# Antibody substitutions against a DUF995 protein

The target is a DUF995 domain-containing protein from Mesorhizobium, possibly one domain of it: MAVFLLASTAPSHAESYSNLQGKGYETGKLSRGASGSLGWFVSNGEKKYFCRMRVGVAYVGNTGMVAFTSSGRQIPADRKVYENYTGGPDPSIPQLSDLKAGKPNARDVGSCGPAK

The starting binder is an antibody Fv: VH: QVQLVESGGGVVRPGRSLRLSCAASGFTLRLYSMNWVRQAPGKGLEWVAYINSQGDEKYYRDSVKGRFTISRDDSKNTLYLQMNSLRTEDTAVYYCARDMVIVGPGGDFIYIILVWGLGTTVTVSS VL: DIVMTQSPLSLSVTPGEPASISCRSSQSLLFNGETNALDWYLQKPGHSPQLLIYLVKYRLSGVPDRFSGSGSGTEYTLKISRVEAEDVGVYYCMQGLQFPRTFGQGTKLEIK

The two are predicted to dock like this:
């Protein structure tokens, strides 16, 4: 039995978003948690978690882009300028509409903690 | 079309005041940080003032501090520069200018002046 | 304040020939260990300034690839590989690292 000297890797109340999805939890619409962070409530009707958003930028339709501040405020960004700076279109960047609708990819989601 | 149109320039004597306006169209001013940049006749560009998108953080070049005030009225989609105690050295074409945001390494924001207005001329002459 | 010094202040070029404009800052423009906060603007005769190149080397959409930027720290260069008549105007470097934002003096490019 391995003892994790890095016990920081497994807080007793933390869950991964992929685990919660695998257990049939449903993702709500984009909202703010108790701390004010953007993310999603993820629930199975008995238990509820808040999963923080882990997204710096999102595409808006075919031509638009927004950036997110640390407080979750949206700032318009020029998509062509961004793509010129970063070397082209990035398919890993989510659509804002998908984030808002509670349809993030696992990579867009950070830590999940119990919620009330 | 994204556009910035300045107005309110004119000829005034030293010590007087002027208020410049910058009408924004084709975008929502509220979302952007803004600048004033001036250019004296036959001279180079000189940054004058900045206001963030929330309106609570302002910066000025030293030569205008205490005399100029940058402000915004987002309900009118308009930026302002109040210029008091004008001096002959304030004679210039005044441009308003909009920043764009780039998300840099580590998630920091980098602000770059992208959109420039047409300019309005201020002449301070005795 | 960060002082930006351009050279030359005036440049006369035969069409089709290269041009090079230098910009030196009084202190490093390095931001966050990776990015140098240096932009290039062109003001064509009778027009407002326009952004050409941002963050040293990235061309704004619509800027021809004959324009290129390079440099780091305190030394930066804008190059035009083959000057065309439409390139005439005054070129400015600007630092965006700190307030006040500051411009170089400008380099006037003319056609011989």

The site spans strand residues V57, A67–T69 and R73–P76, loop residues G56, A77 and D78, and a helical stretch that includes V81, N84 and Y85. At the start, VH covers the strands and reaches the helix with CDR-H3, while VL rests against the helix.

Binder residues are marked VH or VL, and unmarked residues belong to the target. Numbering is sequential along each chain and follows no antibody scheme. All structures and outcomes are computed predictions, with nothing measured in a lab. Each design is compared with the parent sequence, meaning the best one so far.

## 1. VL Y54→E

Framework residue VL Y54 lies against V81 on the helix. With glutamate here, the design is predicted to bind more weakly, and the parent sequence stays. The glutamate cannot be placed reliably, but a charged group is probably a poor substitute for an aromatic ring beside valine.

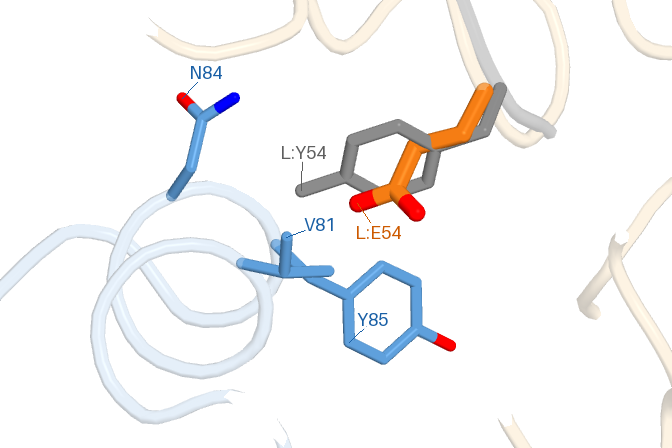
VL Y54→E, laid onto the parent's pose near V81, N84 and Y85, with the old side chain gray, the new one orange and target residues blue. Here and below, any dashes link polar atoms that lie close in one sampled model; the description keeps to bonds found in a majority of the models.

## 2. VH P105→R

VH P105, in CDR-H3, only grazes Y85. The arginine design is predicted to bind much more tightly and becomes the parent sequence.

VH R105 hydrogen-bonds to Y85, and two CDR-L1 residues join in: VL E34 gains a hydrogen bond to that tyrosine and VL T35 packs against it. The gain may come from engaging both the polar and nonpolar parts of Y85, although removing proline's backbone constraint could also help.

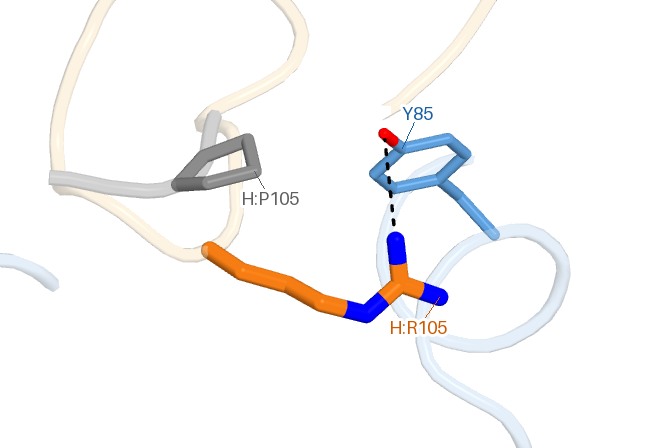
VH P105→R beside target Y85.

## 3. VL E34→Y

Tyrosine replaces the VL glutamate that now hydrogen-bonds to Y85. Predicted binding is weaker, so glutamate stays. The new ring only brushes Y85, and packing is lost between VL T35 and Y85 and between VL Y58 and N84. The bulkier residue seems to unsettle its neighbors along the helix.

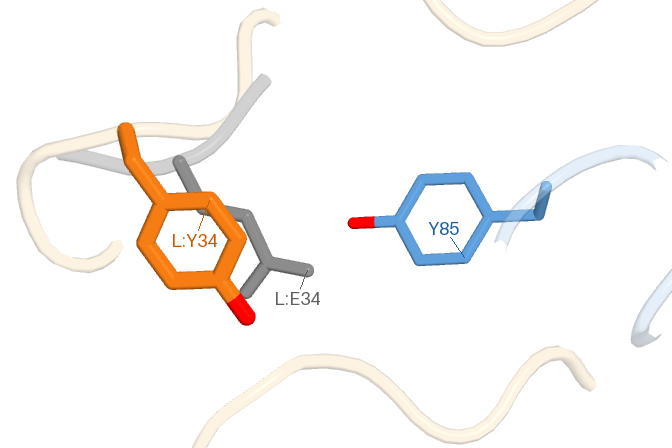
VL E34→Y with target Y85.

## 4. VH G104→F

VH G104 makes only glancing contact with Y85. Phenylalanine at this position is predicted to bind much more weakly and is not kept. Its placement is uncertain. Glycine takes little room and permits unusual backbone angles, and CDR-H3 may need either property here.

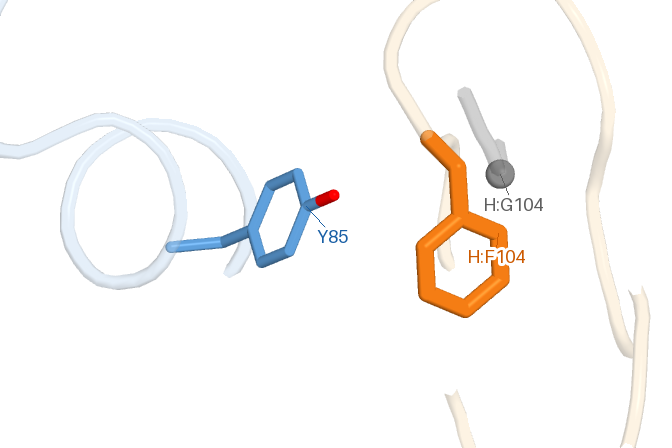
VH G104→F near target Y85.

## 5. VH V101→W

VH V101 sits against I75 on a strand. Substituting tryptophan makes predicted binding much weaker, and valine is retained. No dependable position emerges for the new side chain. Both residues are hydrophobic, so the likely problem is fitting a large indole into a space suited to valine.

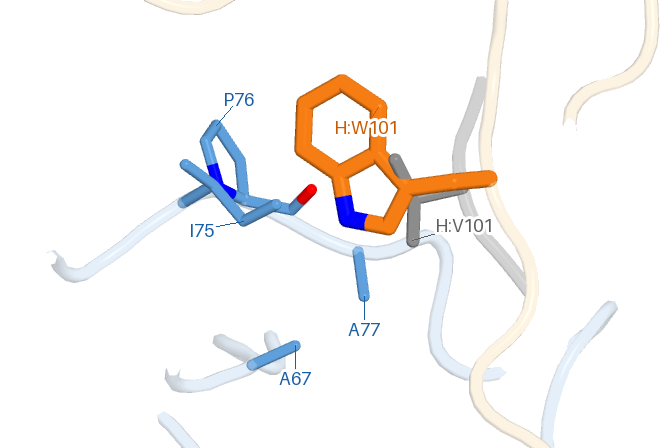
VH V101→W among target A67, I75, P76 and A77.

## 6. VL E34→I

This substitution exchanges VL E34, a hydrogen-bond partner of Y85, for a branched hydrocarbon. The design is predicted to bind more weakly and is set aside. Isoleucine finds no lasting target contact, and a new hydrogen bond from VL T35 to Y85 apparently does not compensate. Together with design 3, this suggests that the glutamate's own bond is useful.

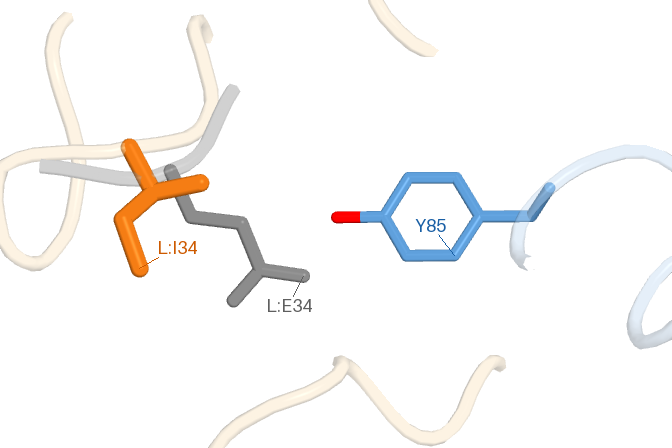
VL E34→I alongside target Y85.

## 7. VH F109→L

The ring of VH F109 covers A67, T69 and I75. With leucine, the Fv is predicted to bind more weakly, so phenylalanine remains.

Leucine just reaches A67 and I75. Contacts around Y85 also shift: VL E34 loses its hydrogen bond, VL T35 trades packing for a hydrogen bond, and VH R105 gains packing. A broad ring probably fills the strand surface better and may steady the whole loop.

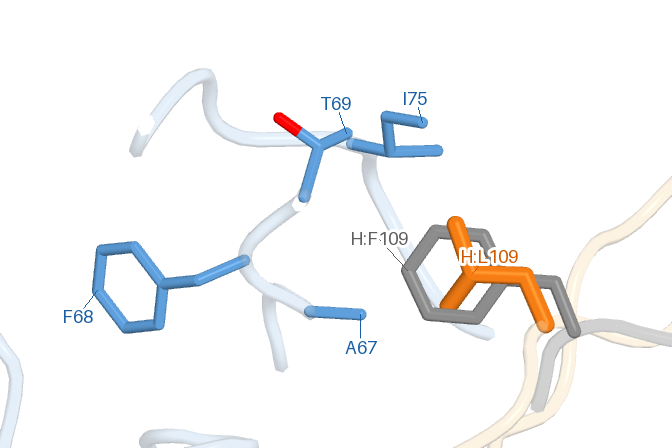
VH F109→L facing target A67, F68, T69 and I75.

## 8. VL A37→L

VL A37, in CDR-L1, has no consistent contact with the target. The leucine design is predicted to bind more tightly and is carried forward. Leucine makes no consistent contact either, so the contacts do not explain the gain. Better packing within the antibody is one possibility.

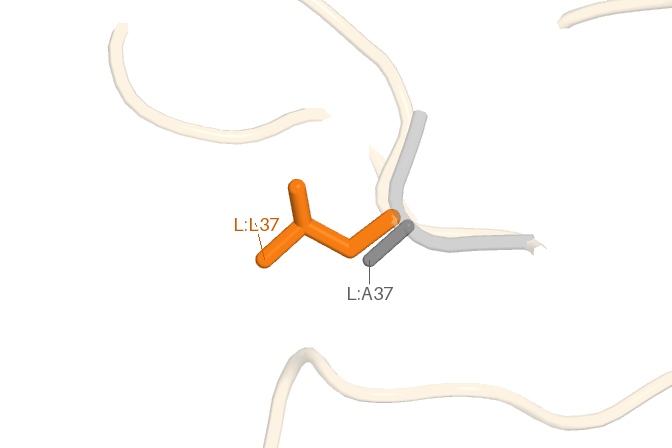
VL A37→L, with no target residue close enough to draw.

## 9. VH V103→E

VH V103 meets another valine, V57. Glutamate here is predicted to bind much more weakly, leaving the parent sequence unchanged. The model cannot settle on a position for it. A plausible cause is the cost of stripping water from a carboxylate to set it against a nonpolar patch.

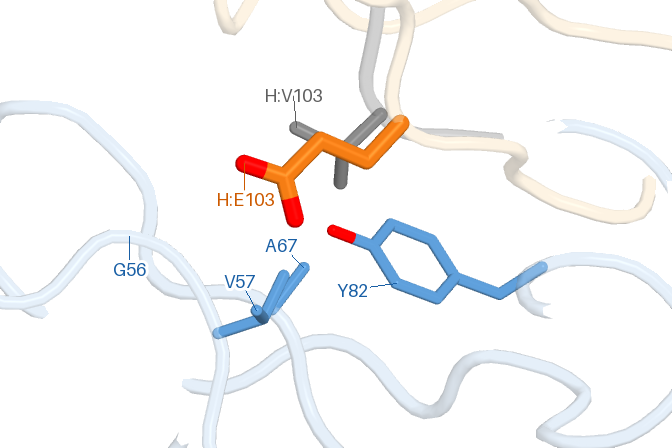
VH V103→E, laid onto the parent's pose near target G56, V57, A67 and Y82.

## 10. VH M100→N

VH M100 leans on V81. With asparagine, the design is predicted to bind much more tightly and takes over as the parent sequence.

VH N100 packs against D78 and hydrogen-bonds to its backbone, while neighboring VH V101 adds contact with A77. The short amide appears to replace a flexible hydrophobic contact with a directional one, seating CDR-H3 against the target loop.

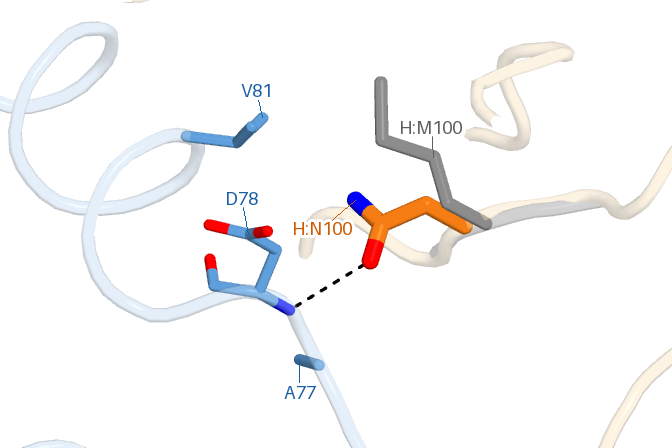
VH M100→N beside target A77, D78 and V81.

## 11. VH S53→D

In CDR-H2, VH S53 hydrogen-bonds to R73. Aspartate leaves predicted binding about the same, and serine is kept. The aspartate does form a salt bridge with R73, but the cost of desolvating the charges may cancel any advantage over the existing hydrogen bond.

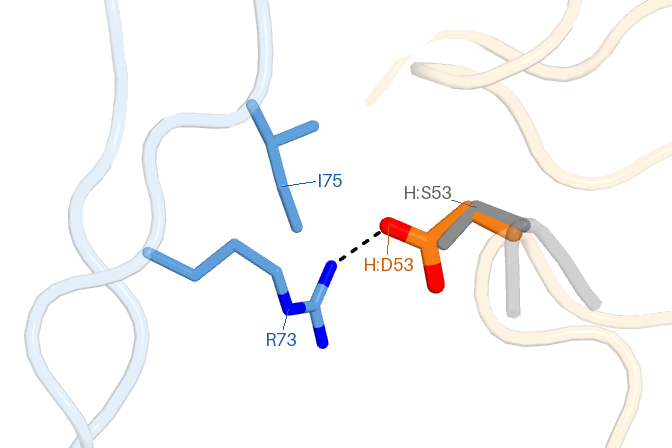
VH S53→D near target R73 and I75.

## 12. VH L114→D

VH L114, late in CDR-H3, rests against D78. The aspartate design is predicted to bind more weakly and is dropped. The new side chain holds no stable target contact, probably because it offers less packing surface and its charge repels D78.

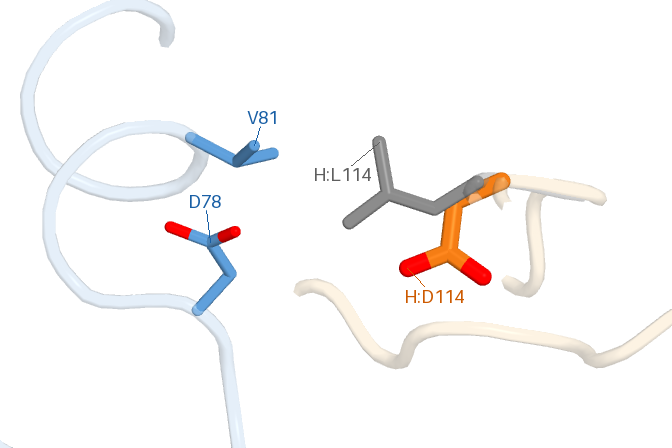
VH L114→D with target D78 and V81.

## 13. VH S53→E

Glutamate now replaces the VH serine bonded to R73. Predicted binding is essentially unchanged, so the parent sequence stands. The longer acid lies against I75 instead of pairing with R73. Three residues with different contacts fare alike here, which suggests a tolerant position.

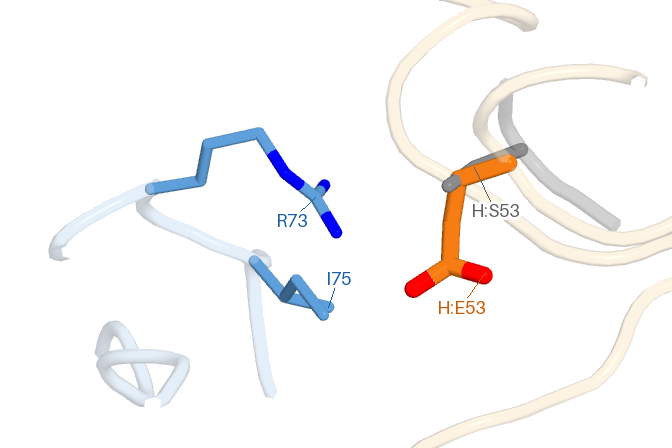
VH S53→E beside target R73 and I75.

## 14. VH L31→G

VH L31, in CDR-H1, packs against P76. The glycine design is predicted to bind about as tightly and is not adopted. Glycine only skims I75 and P76, so the leucine contact seems to contribute little. A side chain can touch the target without being essential.

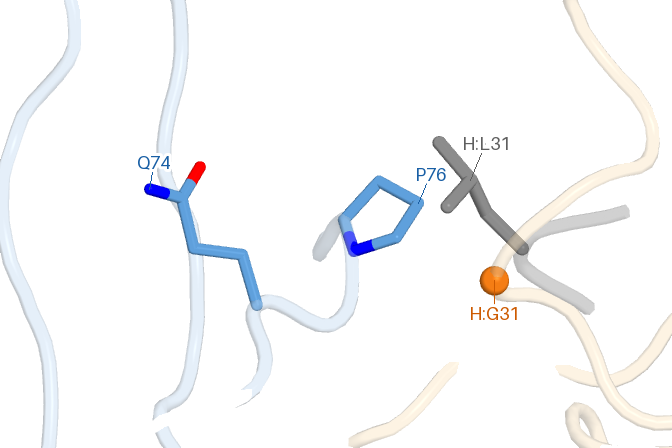
VH L31→G near target Q74 and P76.

## 15. VH N100→Y

VH N100 contacts D78 and hydrogen-bonds to its backbone. Tyrosine is predicted to bind much more weakly, and asparagine stays.

The tyrosine also bonds to that backbone and touches A77, D78 and V81. Elsewhere, however, VH V101 loses A77, VL R59 loses a backbone hydrogen bond to N84, and VH R30 comes close to the like-charged R73. Accommodating the ring may shift the Fv enough to outweigh its local contacts.

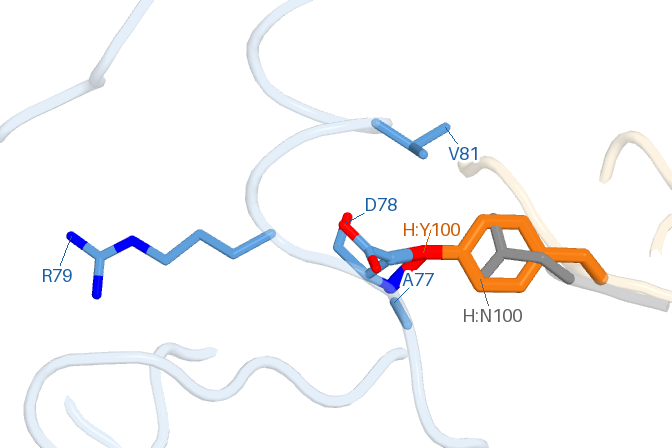
VH N100→Y among target A77, D78, R79 and V81.

## What this target wants from a binder

The best overall is design 10, which combines VH P105→R + VL A37→L + VH M100→N: VH: QVQLVESGGGVVRPGRSLRLSCAASGFTLRLYSMNWVRQAPGKGLEWVAYINSQGDEKYYRDSVKGRFTISRDDSKNTLYLQMNSLRTEDTAVYYCARDNVIVGRGGDFIYIILVWGLGTTVTVSS VL: DIVMTQSPLSLSVTPGEPASISCRSSQSLLFNGETNLLDWYLQKPGHSPQLLIYLVKYRLSGVPDRFSGSGSGTEYTLKISRVEAEDVGVYYCMQGLQFPRTFGQGTKLEIK

It is predicted to bind much more tightly than the start, and its interface is modelled with confidence.

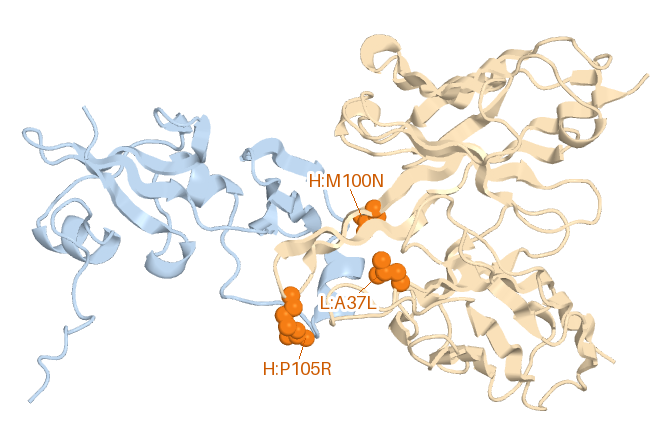
The final complex, with the target pale blue, the binder pale orange and side chains that differ from the start as orange spheres.

On the strands, the predictions favor hydrophobic side chains of matched size: valine at VH 101 against I75 and nearby A77, valine at VH 103 against V57, and phenylalanine at VH 109 over A67, T69 and I75. At D78, they favor a compact backbone hydrogen-bond partner, VH N100, with VH L114 packing alongside.

Along the helix, they favor aromatic VL Y54 against V81 and N84, and VL E34 as a hydrogen-bond acceptor for Y85. VH I102, VL L55 and VL Y58 also pack there but are untested. VH R105 and VL L37 are preferred to the original residues, though neither is among the final model's steady contacts, so their help may be partly indirect. VH 31 and VH 53 tolerate the substitutions tried.

The predictions argue against large aromatics at VH 100, 101 and 104, acids at VH 103, VH 114 and VL 54, a smaller side chain at VH 109, and giving up the VL 34 hydrogen bond for hydrophobic bulk.